A tyrosine on a helix sits at the heart of this binding site, with nonpolar side chains, two arginines and a glutamate around it. It belongs to the target, a DUF2218 domain-containing protein from Micromonosporaceae.

Target sequence, possibly one domain of the protein: MPRSEAIVRTPHALHHLTQLGEHFATAVAVKTTANQALVDFTFGTCRLDATDDQLTLHADGLDDICLARIEYLVGEHLERLGARESLTTDWQPVTDSDPAQA

Starting design, a 94-residue minibinder: SFREALEILQRLLEKYREAKRRGDERAEDELNDQLFDHGILVMKRAFDSGEAEGISSDELEEFIEVFEELAEVTDDKIMKLALSFFIEELRELQ

The predicted pose of the binder on its target:
């Protein structure tokens, strides 16, 4: 399954995670803990991890097109929430294992 | 071009309406995916890459109207969510 990751630096990471989780929960299943959210789109998933200054997005799609849908849904919504901060999401492909081992 | 992309999108929406009218759920699902992929994702890529530079306000309004109509007719909550983001983004470009 294709995977990608985006790291977004923001002092409002937990706030954005909470807002994203609440918004997506109106449409899909979302599991939220204190600093994490898992969004299940049925065609893939996105996990959000918040720290004090960073929100990390981990997307898994059933195929490349499904991954692109998830990147749009999560990334664009986050960019809109953080427009005042000029947030951007740069999705980078991720392999299944460390480069030293496949 | 914008006009060509708009025509493709309008044709997909008409096919979607036809599939809904006849109760063809498989066709609805397939057309819903095509509208997402070719309507939203392709357009977003074009704007991000600068390929959509020069779109007129009238052309942009025509796209917004198609997406608003799709948001009204679709029963897919994920599509409604995607369209709400995209429509808002497009209106900020006006």
């Amino acid at each position: 399954m294709p995977r990608s990751e985006a790291i977004v630096r923001t002092p409002h990471a937990l706030h954005h995670l909470t807002q994203l989780g609440e918004h997506f929960a109106t449409a899909v299943a979302v599991k939220t803990t204190a600093n994490q959210a898992l969004v299940d789109f049925t065609f893939g998933t996105c996990r959000l991890d918040a720290t004090d200054d960073q929100l990390t997005l981990h997307a898994d799609g059933l195929d490349d097109i499904c991954l692109a849908r998830i990147e749009y849904l999560v990334g664009e919504h986050l960019e809109r929430l953080g427009a005042r901060e000029s947030l951007t999401t740069d999705w980078q492909p991720v392999t299944d294992s460390d480069p030293a081992q496949a | 071009s914008f006009r060509e992309a708009l025509e493709i999108l309008q044709r997909l929406l008409e096919k979607y309406r036809e599939a809904k009218r006849r109760g063809d759920e498989r066709a609805e699902d397939e057309l819903n995916d095509q509208l997402f992929d070719h309507g939203i994702l392709v357009m977003k890529r074009a704007f991000d890459s600068g390929e959509a530079e020069g779109i007129s306000s009238d052309e942009l309004e025509e796209f917004i109207e198609v997406f608003e109509e799709l948001a009204e007719v679709t029963d897919d909550k994920i599509m409604k969510l995607a369209l709400s983001f995209f429509i808002e983004e497009l209106r900020e470009l006006q």

Every structure and binding effect described here is computed, not measured.

The binder's second helix lays F36, I40, L41 and K44 against that tyrosine, the target's Y72, while its D33 and D37 form salt bridges with target R69. Its fourth helix covers the nonpolar patch around target F24, F43 and L73 and reaches target R80. All mutations are in the binder.

## Candidate 1: position 88

E to N at position 88 leaves predicted binding about the same and is not kept. Asparagine still rests against target R80 but cannot form the glutamate's salt bridge, which suggests that this charge pair contributes little.

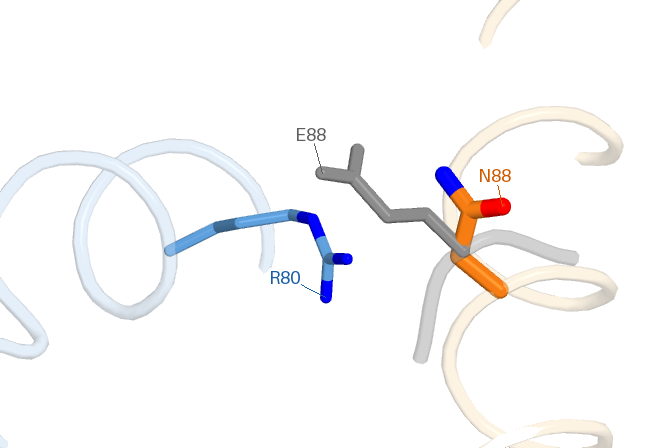
E to N at position 88 beside target R80, with the old side chain gray, the new one orange and the target blue. The close-ups each come from a single predicted structure, whose polar contacts are dashed; the text goes by what most predictions agree on, which may be fewer bonds.

## Candidate 2: positions 37 and 40

D to V at position 37 with I to Y at position 40 is predicted to impair binding severely. No reliable bound arrangement emerges. Valine cannot replace the aspartate's salt bridge to target R69, and tyrosine may be too bulky where isoleucine meets target Y72.

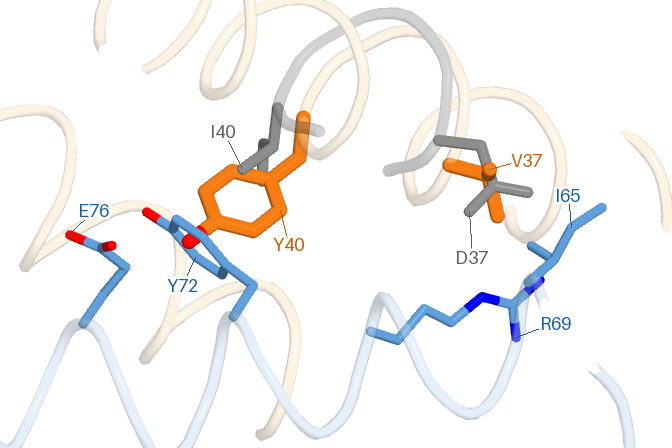
The mutations at 37 and 40, overlaid on the earlier pose near target I65, R69 and Y72.

## Candidate 3: positions 40, 41 and 89

I to A at position 40, L to Y at position 41 and E to P at position 89 come out far behind in the prediction. The binder's placement becomes uncertain. Two side chains that touch target Y72 change size, and proline tends to disrupt helices, so any of the three could be responsible.

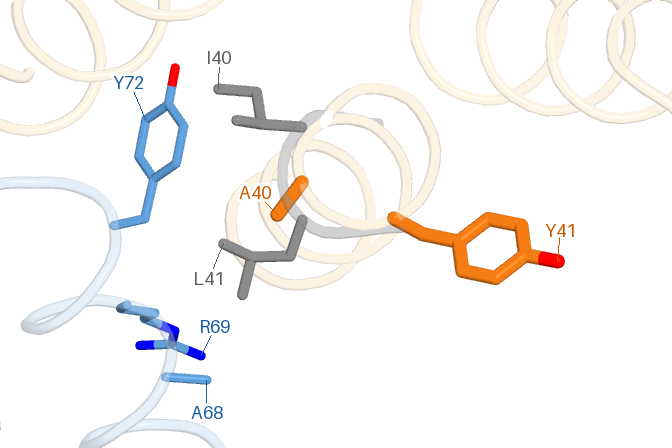
The mutations at 40 and 41, overlaid on the earlier pose near target A68, R69 and Y72.

## Candidate 4: positions 78, 81 and 88

Together, I to L at position 78, L to I at position 81 and E to N at position 88 are expected to help, and this becomes the running best. Binder L78 keeps target V28 and F43, lets go of L73, and gains F24, A27 and F41. Binder I81 adds target H23 to F24, and binder F85 gains a backbone hydrogen bond with target R80, which N88 only grazes. Since N88 alone changes little, the benefit probably comes from differently branched side chains fitting the nonpolar patch better.

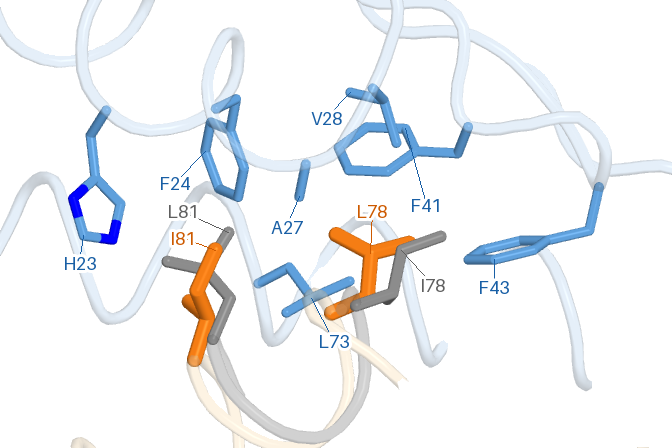
The mutations at 78 and 81 among target H23, F24, V28, F41 and F43.

## Candidate 5: position 81

I to F at position 81 is expected to hurt, so isoleucine stays. The ring additionally reaches target A27 and H77, but binder L78 loses target F24 and A27, and binder D37 loses target I65. The larger residue seems to gain contacts at others' expense.

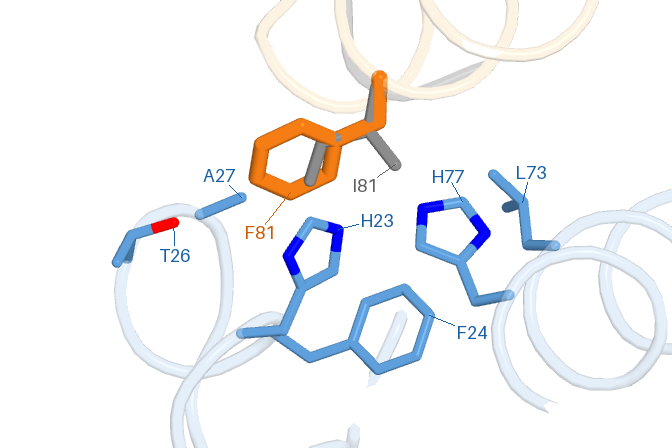
I to F at position 81 near target H23, F24, A27 and H77.

## Candidate 6: position 38

H to E at position 38 comes out ahead in the prediction and is carried forward. Neither residue touches the target consistently. Elsewhere, binder L78 gains target L73 and binder F85 gains target H23, while the hydrogen bond from F85 to target R80 and binder D33's packing against target R69 disappear. These exchanges offer no clear explanation.

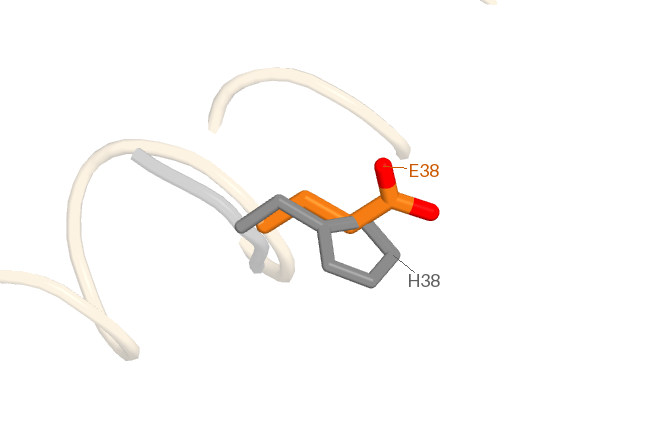
H to E at position 38, with no target residue near enough to draw.

## Candidate 7: positions 35, 43 and 85

L to I at position 35, M to Q at position 43 and F to L at position 85 are predicted to impair binding greatly. The binder shifts: its residue 85 leaves target Y72, E76, H77 and R80 for F24 and A27, and its L41 loses target A68 and R69. Binder I35 and Q43 hardly engage the target, and the shift cannot be assigned to one mutation.

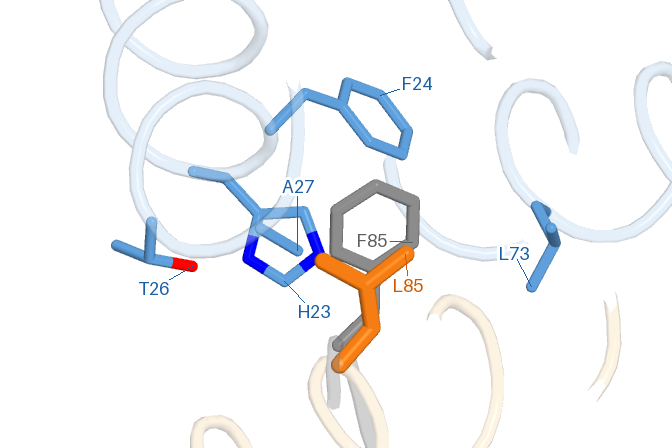
F to L at position 85 near target H23, F24 and A27, with the old binder overlaid on the new pose.

## Candidate 8: positions 43, 85 and 89

With M to Q at position 43, F to L at position 85 and E to R at position 89, the design comes out far behind in the prediction. Locally the chemistry looks attractive: binder Q43 hydrogen-bonds to target Y72, and binder R89 replaces a like-charge encounter with salt bridges to target E76 and E79. However, binder F36, D37 and L41 lose packing against target Y72, I65 and A68, respectively, which may outweigh those gains.

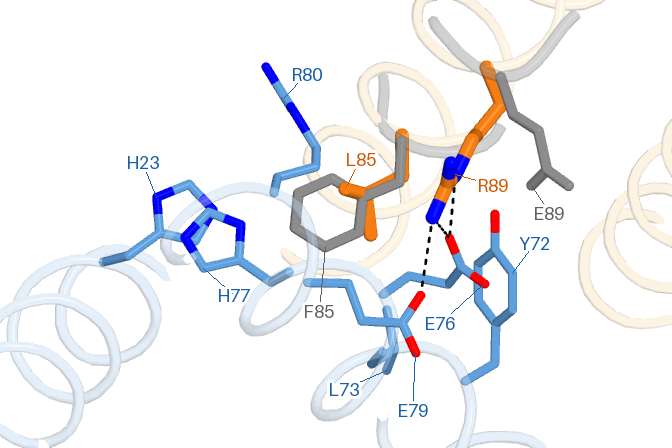
The mutations at 85 and 89 near target Y72, E76, H77 and E79.

## Candidate 9: positions 44 and 78

K to R at position 44 plus L to Y at position 78 is expected to hurt badly. The complex cannot be modelled with confidence. Arginine retains the charge that pairs with target E76, so suspicion falls more on tyrosine, whose ring and hydroxyl may not fit among target V28, F41 and F43.

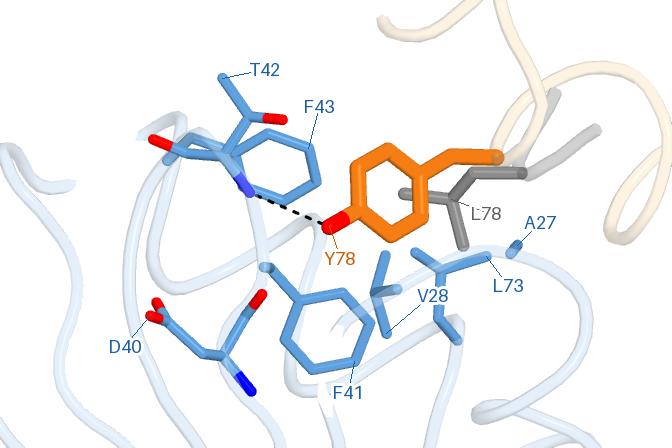
L to Y at position 78 near target V28, F41, F43 and L73.

## Candidate 10: positions 81, 88 and 89

I to F at position 81, N to E at position 88 and E to R at position 89 come out about level in the prediction and are not kept. Binder E88 and R89 form salt bridges with target R80 and E76, respectively, and binder F81 adds target A27. Because F81 alone is unfavorable in candidate 5, the charge pairs may be offsetting its cost.

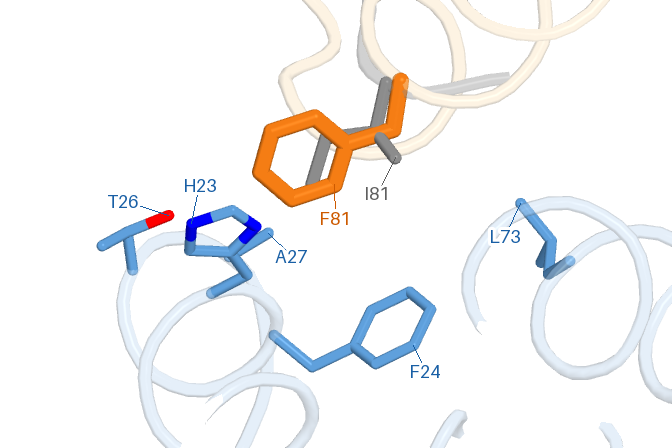
I to F at position 81 near target H23, F24 and A27.

## Candidate 11: positions 41, 77 and 81

Combining L to F at position 41, K to R at position 77 and I to M at position 81 is predicted to impair binding sharply. All three retain their target partners, yet binder F36 loses target Y72 and binder D37 loses its salt bridge to target R69. Larger or longer side chains may be nudging the second helix out of place.

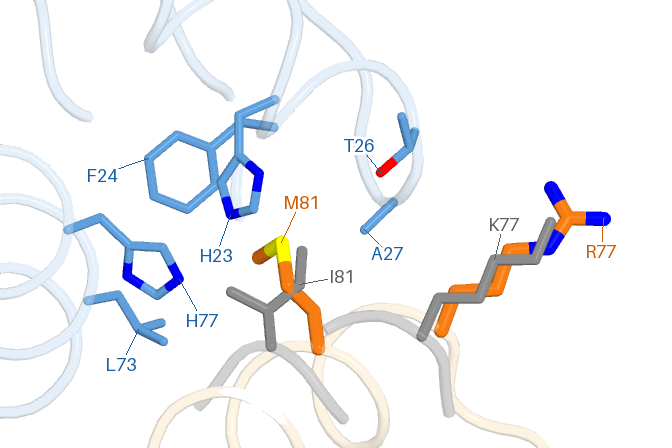
The mutations at 77 and 81 near target H23, F24 and A27.

## Candidate 12: positions 37, 41 and 78

D to Q at position 37, L to M at position 41 and L to A at position 78 fall far behind in the prediction. There is no dependable pose to inspect. Plausible causes include removing a negative charge opposite target R69 and leaving too short a side chain to fill the nonpolar patch.

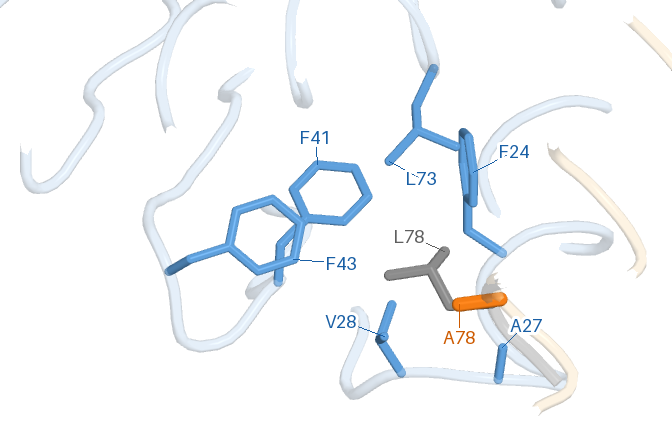
L to A at position 78, overlaid on the earlier pose near target V28, F41 and F43.

## Candidate 13: positions 5 and 85

A to L at position 5 with F to L at position 85 is predicted to improve binding, and both enter the running best. Binder L85 gives up target H23 and L73 but holds Y72, E76, H77 and R80, while binder F86 now leans on target Y72. Binder L5 has no lasting target contact and might act through the fold. Either could supply the gain, but L85 alone now seems unlikely to explain candidates 7 and 8.

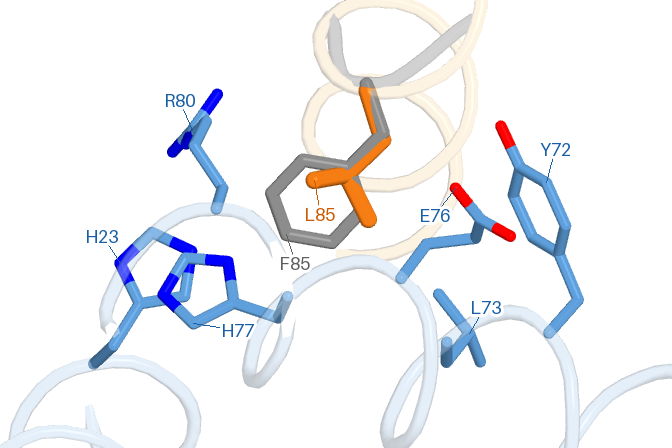
F to L at position 85 near target Y72, E76, H77 and R80.

## Candidate 14: position 43

On its own, M to Q at position 43 is expected to hurt greatly. Methionine has no persistent target contact and glutamine merely brushes target R80, yet the binder docks differently. The nonpolar methionine may support the binder's own helix packing. Candidates 7 and 8 share this mutation, making it a likely contributor there too.

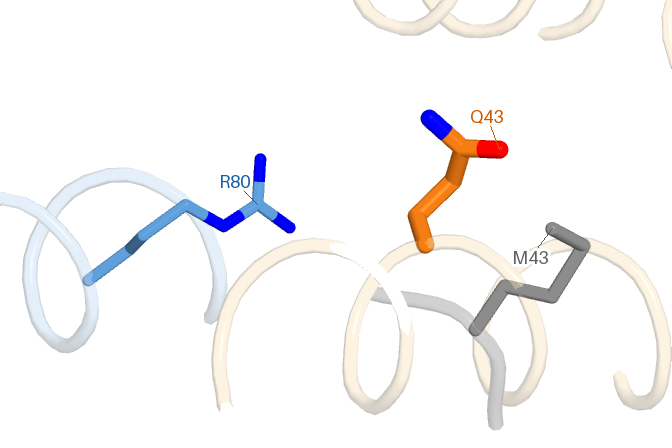
M to Q at position 43 near target R80, with the old binder overlaid on the new pose.

## Candidate 15: positions 58, 84 and 92

D to R at position 58, S to D at position 84 and E to D at position 92 come out ahead in the prediction, and all are kept. Binder E92 has by now lost its starting salt bridge to target R80, and the shorter D92 restores it. Target Y72 gains a hydrogen bond with binder E89 and loses a backbone one with binder A82. Binder R58 and D84 lack stable target contacts, so D92 is the most direct explanation, though it is not tested alone.

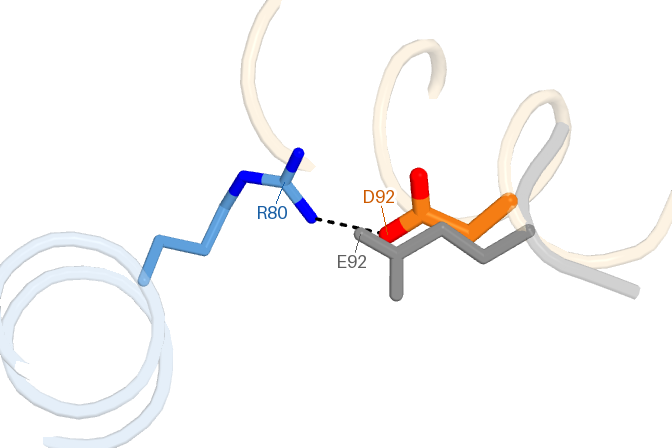
E to D at position 92 beside target R80.

## Candidate 16: position 45

R to Y at position 45 is predicted to impair binding heavily and is dropped. Arginine only skims target A68 and tyrosine finds no regular partner, but the binder adopts another pose. The local contacts do not explain why.

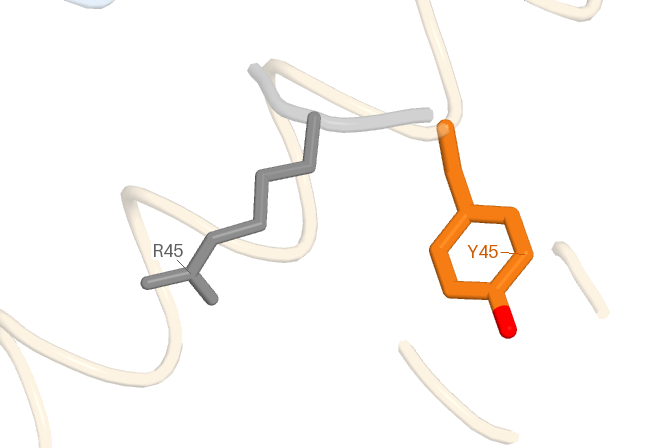
R to Y at position 45, with the old binder overlaid on the new pose and no target residue in range.

## What the predictions favor

Candidate 15 is the overall best, far ahead of the starting design in the prediction.

Its sequence: SFRELLEILQRLLEKYREAKRRGDERAEDELNDQLFDEGILVMKRAFDSGEAEGISSRELEEFIEVFEELAEVTDDKLMKIALDLFINELRDLQ

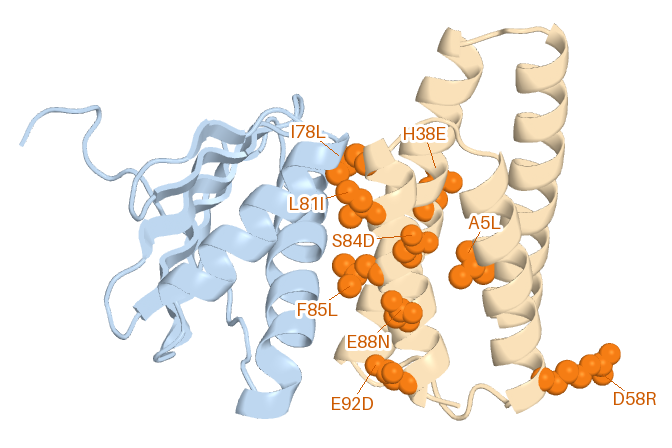
The final complex, with the target pale blue, the binder pale orange and side chains that differ from the start as orange spheres.

The predictions favor a binder that surrounds target Y72 with nonpolar side chains: F36, I40, L41, L85 and F86. At the target's nonpolar patch they prefer medium, branched residues, leucine at binder position 78 and isoleucine at 81. Complementary charges complete the interface, with binder D33 and D37 facing target R69, binder K44 facing target E76, and binder D92 facing target R80. A charge at binder position 88 appears optional.

With little or no direct contact, binder E38, M43 and R45 are each preferred over the one alternative tried. Avoid glutamine at 43, tyrosine at 45 and, by itself, phenylalanine at 81. Evidence from combined mutations also argues, less firmly, against alanine or tyrosine at 78, aromatic rings at 40 or 41, a neutral residue at 37 and proline at 89.